# Fitting a minibinder to an NTF2 family protein

The surface covered by this binder ran from an exposed helix, across a largely hydrophobic stretch of β-strands, to a loop containing proline and glycines. It belonged to a nuclear transport factor 2 (NTF2) family protein from Sphingosinicellaceae, and the 70-residue minibinder lay against it mainly with its second and third helices.

Target sequence: MSAVGAMKRLGLRYARAIDRCDADLLLSIFTADGSVGNTDAADPDFVGHAALRQMVSQVDAMFIKTLHKVHNQLIDHEGGDTAVGETYCTASHVMPGTDGGWQVFDMAIRYQDSYRIDDRVWKFASRKLDVEWVEIRPVLDFDRSVFAKIAPR

Starting binder: MTLEEIKERLQELLDEAVEAKESGETAPSLDEKIERLRKILEFVDENKDTLGNGATTEIRYFIYAFEKNR

Predicted complex (target, then binder):
Amino acid sequence: MSAVGAMKRLGLRYARAIDRCDADLLLSIFTADGSVGNTDAADPDFVGHAALRQMVSQVDAMFIKTLHKVHNQLIDHEGGDTAVGETYCTASHVMPGTDGGWQVFDMAIRYQDSYRIDDRVWKFASRKLDVEWVEIRPVLDFDRSVFAKIAPR
Amino acid sequence: MTLEEIKERLQELLDEAVEAKESGETAPSLDEKIERLRKILEFVDENKDTLGNGATTEIRYFIYAFEKNR
């Protein structure tokens, strides 16, 4: 697999890890000092594997279900053991509504990513969310029992 | 928003949801709302010293989703 191909898979595995609440998978794709943050903040929100594990727990506490839909991925690798990239994502989060129903909260995200080789494997060194907009929509039909056997945690 | 302000807003949302349930609302989404608010409040309390500012971005959007539609 090419270096660019390997780095693109990290974005797909990030989405899987969050959506499955799979902290071990998330930690496996980040360097030991890896971080997640937001482009409009000076400091990252989560730094290191202990914090990244807590990030998974935070998402699980807030939302019934998530679905990170990965779109455009651009990787800039000029050789060597580092690279940067930009990944577009629509992150959907199902949560209780305000009127007795259910709602989905969507984030339109441009991830700003840096990558580094760690023990001969490409990993995220950092991921920063650049949130373009958010939207909220009603969820008309949601039945967790239909999907219980599909996504055990 | 500071972590303390986040906690205050989450507690206000929880108190409001509990009052709605005590006044007779029975929607399953209300029960889930109470559960999620309790869970994230507990998470914030247990982790406030270890995560620094790491709890703020998505929690702020979570709060916003309830406040925008109040």
């Amino acid at each position: 697999m090419s270096a660019v191909g390997a780095m693109k898979r990290l974005g797909l595995r990030y989405a899987r890890a969050i959506d499955r609440c799979d902290a071990d998978l998330l930690l496996s794709i980040f360097t030991a000092d890896g971080s997640v943050g937001n482009t409009d903040a000076a400091d990252p929100d989560f730094v290191g594997h202990a914090a990244l594990r807590q990030m998974v727990s935070q998402v699980d506490a807030m939302f019934i279900k998530t679905l990170h839909k990965v779109h455009n991925q651009l990787i800039d690798h000029e050789g060597g053991d580092t690279a940067v990239g930009e990944t577009y994502c629509t992150a959907s989060h199902v949560m209780p509504g305000t009127d007795g129903g259910w709602q989905v909260f969507d984030m339109a995200i441009r991830y700003q990513d840096s990558y580094r080789i760690d023990d001969r494997v490409w990993k995220f060194a950092s991921r920063k969310l650049d949130v373009e907009w958010v939207e909220i929509r009603p969820v008309l039909d949601f039945d967790r029992s239909v999907f219980a056997k599909i996504a055990p945690r | 928003m500071t972590l303390e302000e986040i906690k205050e807003r989450l507690q206000e949302l929880l108190d409001e949801a509990v009052e709605a349930k005590e006044s007779g609302e029975t929607a399953p989404s209300l029960d889930e709302k109470i559960e999620r608010l309790r869970k994230i409040l507990e998470f914030v309390d247990e982790n406030k010293d270890t995560l620094g500012n790491g709890a703020t971005t998505e929690i702020r959007y979570f709060i916003y989703a309830f406040e925008k539609n109040r």

All structures and effects on binding described here were computed, and none was measured in a laboratory. Each variant was made from the best design so far, called the template, and compared with it.

## The strand surface and the loop before helix 3

The first variant combined N47T and Y61D. Binder N47, in helix 2, had only grazed target Q54, while Y61, in helix 3, had rested on the target's strand residues F105, M107, V131 and V134.

The variant ranked far worse and was discarded. It could not be placed on the target with confidence. Putting a small, charged aspartate against a hydrophobic patch was the likelier cause, although the replacements were not tested separately.

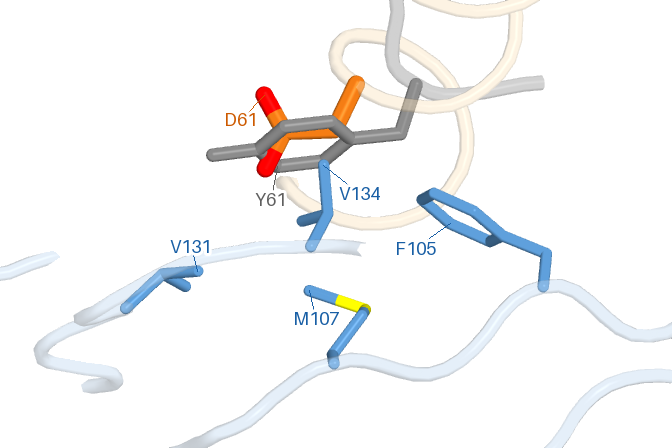
Binder Y61D beside target F105, M107, V131 and V134, with the old side chain in gray, the new one in orange and target residues in blue. Dashes in these pictures mark polar contacts in a single prediction; the text goes by what most predictions agree on, which may be fewer bonds.

A55G removed a methyl group from the binder loop leading into helix 3, where alanine had lightly touched target F46 and Q58.

The modelled interface improved, and this variant became the template. The backbone of G55 formed a hydrogen bond to target Q58. Glycine's small size and flexibility probably let the loop settle against the target helix.

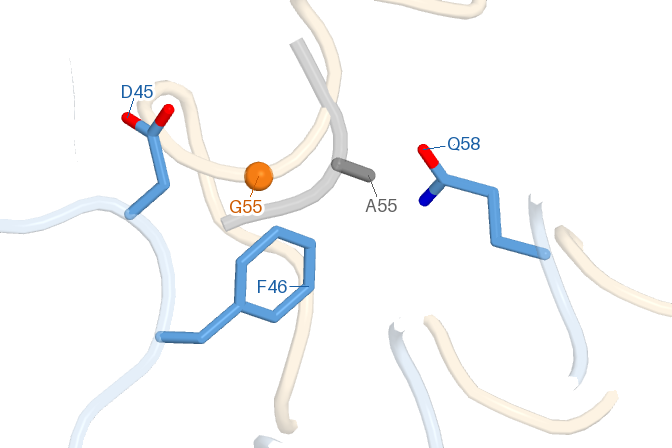
Binder A55G with target D45, F46 and Q58.

## Helix 1 and the contact face of helix 2

S23A changed a serine in binder helix 1 that had no lasting contact with the target.

The ranking was essentially unchanged, and the template kept its serine. Alanine made no steady contact either, as suited a position away from the interface.

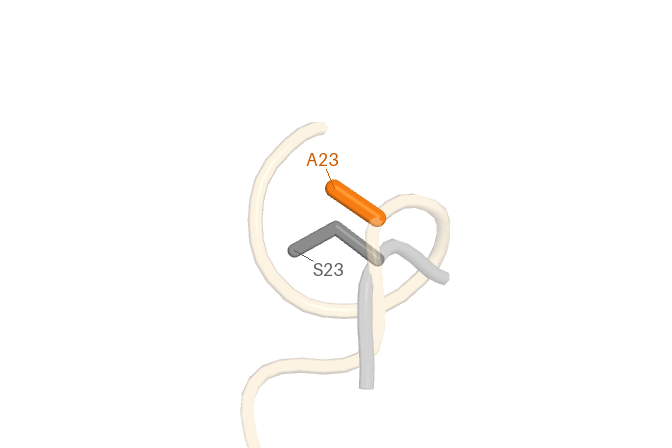
Binder S23A, with no target residue near enough to be drawn.

The next variant paired E32K with N47S in helix 2. Binder E32 had lain against target I64, P96 and W102, and in this template N47 had hydrogen-bonded to target Q54.

The pair was expected to reduce affinity sharply and was dropped. K32 still met target I64 and W102 but left P96, while the shorter S47 only brushed Q54. New contacts from binder S29 to target P96 and binder T57 to target D45 apparently did not compensate. Either the charge reversal or the lost hydrogen bond could have been responsible.

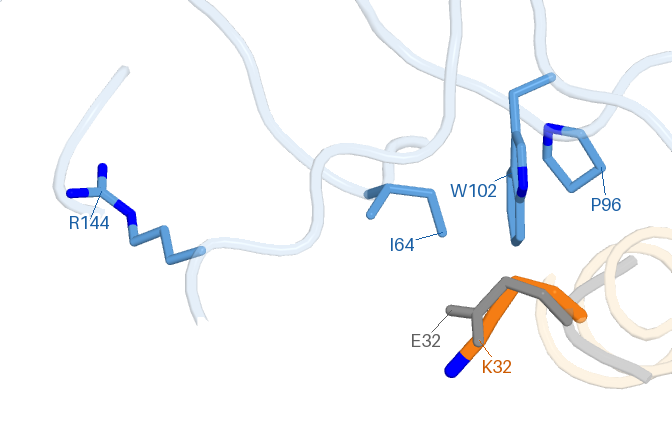
Binder E32K with target I64, P96, W102 and R144.

R36V, K39L, G55S and I59L came together, all facing the target helix. Binder R36 had bonded to the backbone of target D60 and leaned on M62 and I64, and binder K39 had touched target A61. Binder G55 had its backbone bond to target Q58, and binder I59 had covered target Q58 and M62.

The modelled interface deteriorated badly, so the template stood. No reliable pose emerged. Valine could not have supplied arginine's side-chain hydrogen bond, but any of these replacements might have contributed.

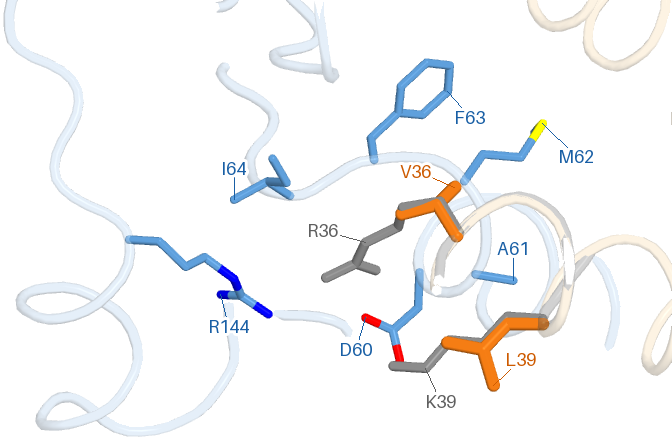
Binder R36V and K39L, laid onto the earlier design's pose, with target D60, A61, M62, F63, I64 and R144.

Another variant carried K33H, F43Y, G54F and F62L. Binder K33 had touched target P96, F43 had lain along target Q54, S57 and Q58, and G54 had skimmed target D45. Binder F62 had nestled among target M62, F63 and M95.

This design ranked far worse and was set aside. Its position on the target was too uncertain to assign contacts. A bulky ring in the loop and a lost ring at binder position 62 were both plausible causes.

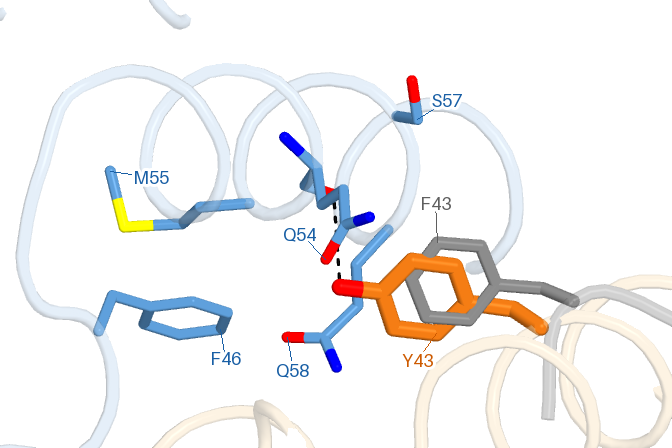
Binder F43Y with target F46, Q54, M55, S57 and Q58.

E32K was then made alone, replacing the glutamate that sat against target I64, P96 and W102.

Predicted affinity fell steeply, and the template kept E32. Lysine again lost target P96, and binder R36 slipped off target M62. This replacement was therefore enough for a large loss without N47S. A positive charge may have been unwelcome near binder R36 and target R144.

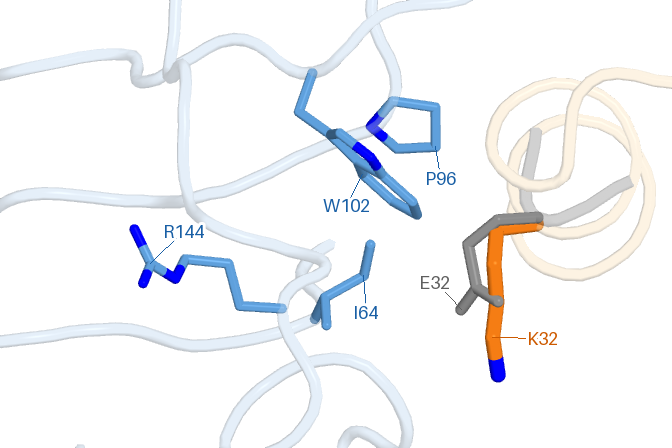
Binder E32K as a single replacement, with target I64, P96, W102 and R144.

## The inner face of helix 3

A65M lengthened a small binder side chain that had touched target M95.

The variant ranked about level with the template and was not adopted. Methionine reached target F105 and I136, binder R36 gained bonds to the target backbone, and binder T56 met target D45. However, binder G55 lost its bond to target Q58, and binder I59 and F66 each lost some packing. The gains and losses seemed to cancel.

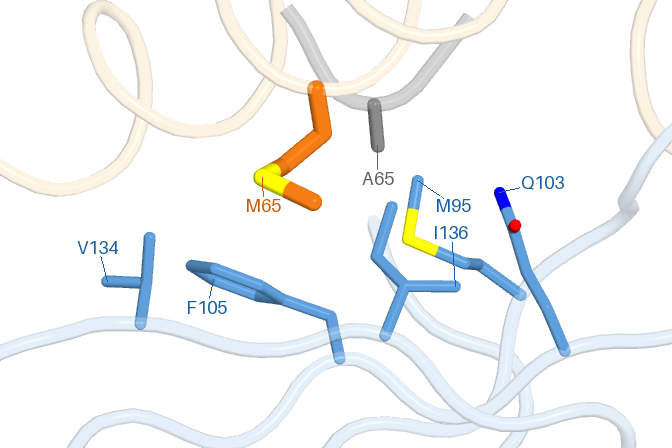
Binder A65M with target M95, Q103, F105, V134 and I136.

E58F and F66L were tried together. Binder E58 had made only glancing contact with target Q58, V59, M62, H93 and M107, while F66 had rested on target M95 and P96.

The pair was expected to enhance affinity, and both entered the template. F58 fitted against target F46, M55 and L129, and L66 kept target M95. Binder R36 also bonded to the backbone of target F63, T57 bonded to target D45, and A65 reached target F105. Filling a hydrophobic hollow with a ring instead of a carboxylate was the likely benefit, though F66L may have shared in it.

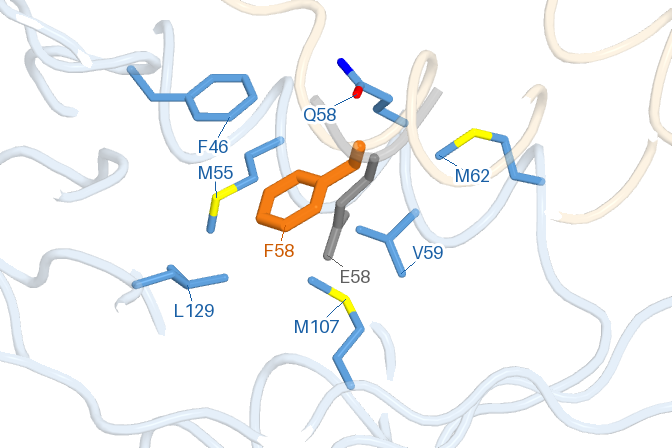
Binder E58F with target F46, M55, Q58, V59, M62, M107 and L129.

## Around the target's proline loop

The next variant shortened two side chains in helix 2 through E32A and I40V. Binder E32 had contacted target I64, P96 and W102, and I40 had sat on target M62.

It ranked worse and was not kept. A32 reached only target W102, while V40 touched target A61 and M62. Target M62 gained contact with binder F58 but lost binder R36. Thinner packing near the target loop may explain the decline.

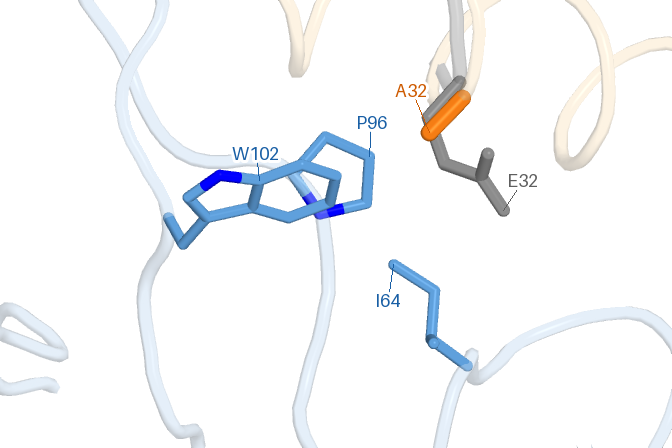
Binder E32A with target I64, P96 and W102.

E32A and I40V were then combined with G52E and N69S. Binder G52 had no stable contact with the target, and N69 had touched target T98 and hydrogen-bonded to Q103.

The modelled interface improved, and all four replacements were carried forward. A32 touched target W102, V40 touched target M62, S69 kept the bond to target Q103, and E52 found no steady partner. Binder F43 reached target A61, and the backbones of binder G55 and F58 bonded to target D45 and Q58 respectively, while binder R36 and K39 lost contacts.

Comparison with the preceding variant pointed to G52E, N69S or both as the difference. Their own contacts did not explain it, but a small shift in how the binder sat might have.

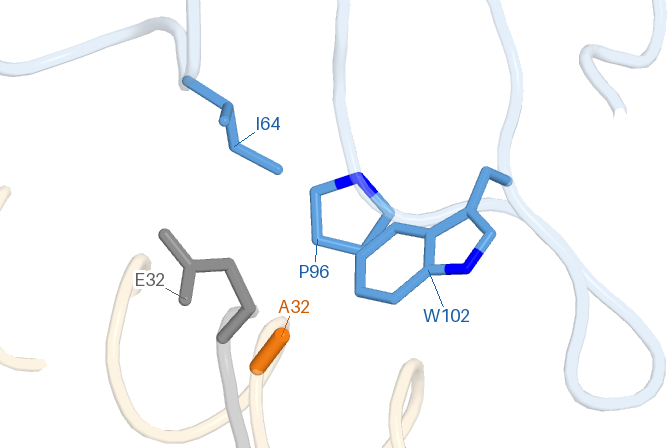
Binder E32A in the four-replacement variant, with target I64, P96 and W102.

K33L replaced a binder lysine that had leaned on target P96.

This variant ranked better and became the template. Leucine covered both P96 and T98 of the target, and the binder's terminal R70 gained packing and a backbone hydrogen bond with T98. A branched, uncharged side chain probably matched the proline ring and threonine methyl better than flexible lysine did.

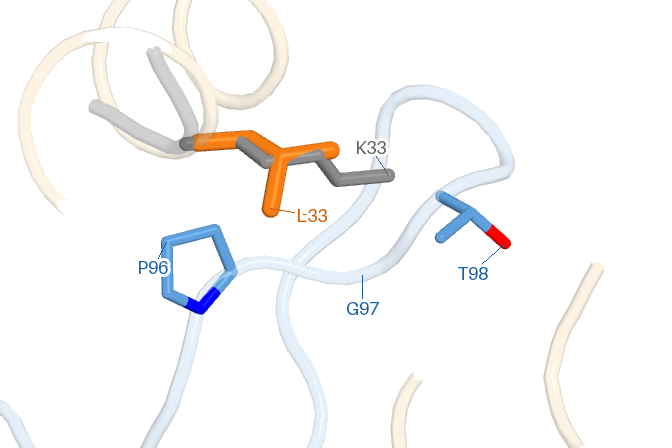
Binder K33L with target P96, G97 and T98.

## The hydrophobic centre and its borders

F62A and A65V redistributed bulk along helix 3. Binder F62 had sat among target M62, F63 and M95, and A65 had touched target M95 and F105.

The combination was expected to reduce affinity greatly and was rejected. A62 retained target M62 and F63 but lost M95. V65 added target I136, and binder R36 bonded to the backbone of target D60. Removing the ring probably left a gap that these additions could not offset.

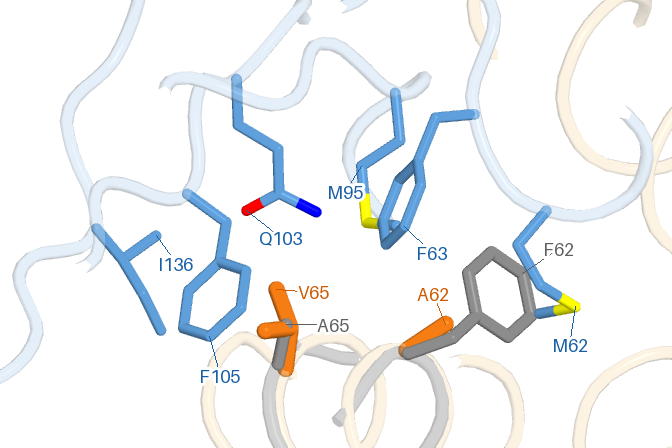
Binder A65V and F62A with target M62, F63, M95, Q103, F105 and I136.

A32V was paired with F62L. In this template, binder A32 had touched target P96 and W102, and F62 still lay against target M62, F63 and M95.

The modelled interface deteriorated severely, leaving the template unchanged. Valine kept alanine's partners, but L62 held only target M62. Among other shifts, binder F43 left target A61 and binder R70 lost its bond to target T98. Every variant that removed binder F62 had fared far worse, suggesting that its ring mattered, although it was never replaced alone.

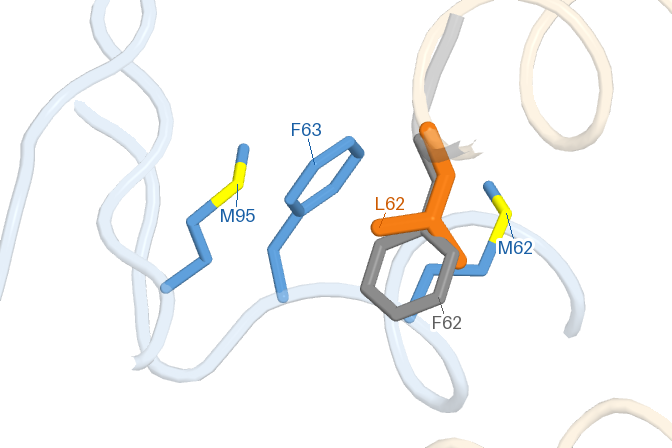
Binder F62L with target M62, F63 and M95.

G55A returned the methyl group to the binder loop. Glycine's backbone had hydrogen-bonded to target Q58 and to the backbone of target D45.

The variant ranked worse, so glycine stayed. Alanine touched target F46 and kept the Q58 bond but lost the one to D45. Binder F58 parted from target Q58 and binder F43 from target A61, although binder R36 gained contacts. Glycine had now beaten alanine in two backgrounds, probably because it let the backbone approach the target more closely.

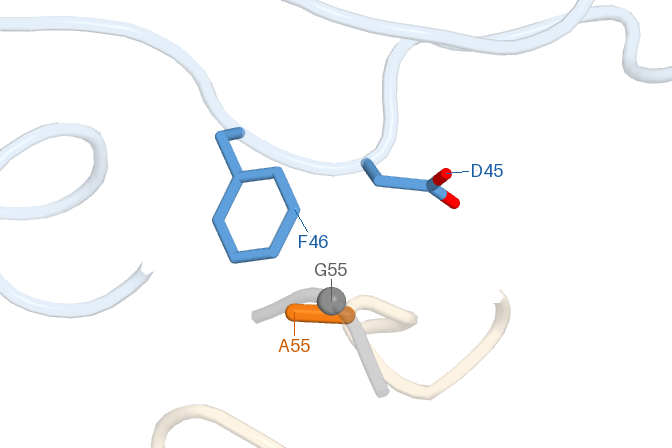
Binder G55A with target D45 and F46.

A32E, F58E, L66F and S69N restored four starting residues. Binder A32 had touched target P96 and W102, and F58 had packed against target F46, M55, Q58 and V59. Binder L66 had rested on target M95, and S69 had by now bonded to target T98.

Predicted affinity dropped heavily, and the template was retained. E32 added target I64, F66 added target P96 and T98, and N69 bonded to target Q103. E58, however, touched only target M62, and backbone bonds from binder positions 55, 58 and 59 were lost. Exchanging the ring for a charge in the hydrophobic hollow was the most plausible cause, though it was not isolated.

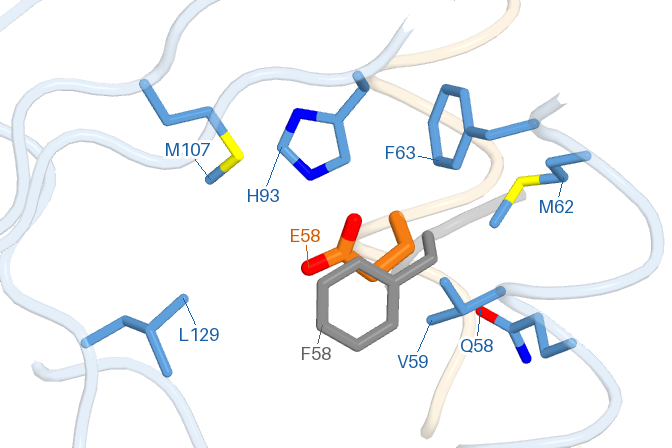
Binder F58E with target Q58, V59, M62, F63, H93, M107 and L129.

## What this target wants from a binder

The best design was the template established by K33L. It carried E32A, K33L, I40V, G52E, A55G, E58F, F66L and N69S, ranked far better than the starting binder, and had a confidently predicted interface.

Best binder: MTLEEIKERLQELLDEAVEAKESGETAPSLDALIERLRKVLEFVDENKDTLENGGTTFIRYFIYALEKSR

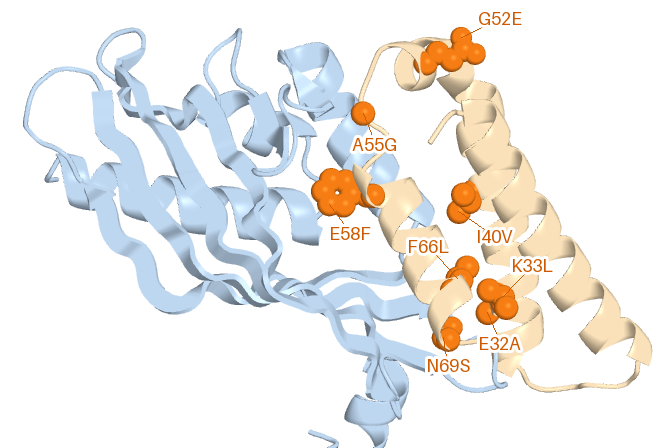
The whole final complex, with the target in pale blue, the binder in pale orange and side chains that differ from the start as orange spheres.

The predictions favored an aromatic face on binder helix 3: F58 in the hollow by target F46 and M55, Y61 on target F105 and M107, and F62 among target M62, F63 and M95. That evidence came from combined replacements. Single replacements supported glycine at binder position 55, where the backbone met target D45 and Q58, and leucine at position 33, against target P96 and T98. Binder S29, R36, F43 and I59 also lined the interface, though their individual contributions were not tested.

The clearest things to avoid, according to the predictions, were lysine at binder position 32 and even a methyl group at 55. Variants with acidic residues at 58 or 61, or smaller side chains at 62, also ranked lower, while methionine at 65 brought no net gain. Overall, the modelled target favored rings on its hydrophobic centre, nonpolar contact with its proline loop, and a binder backbone close enough to hydrogen-bond at the edge.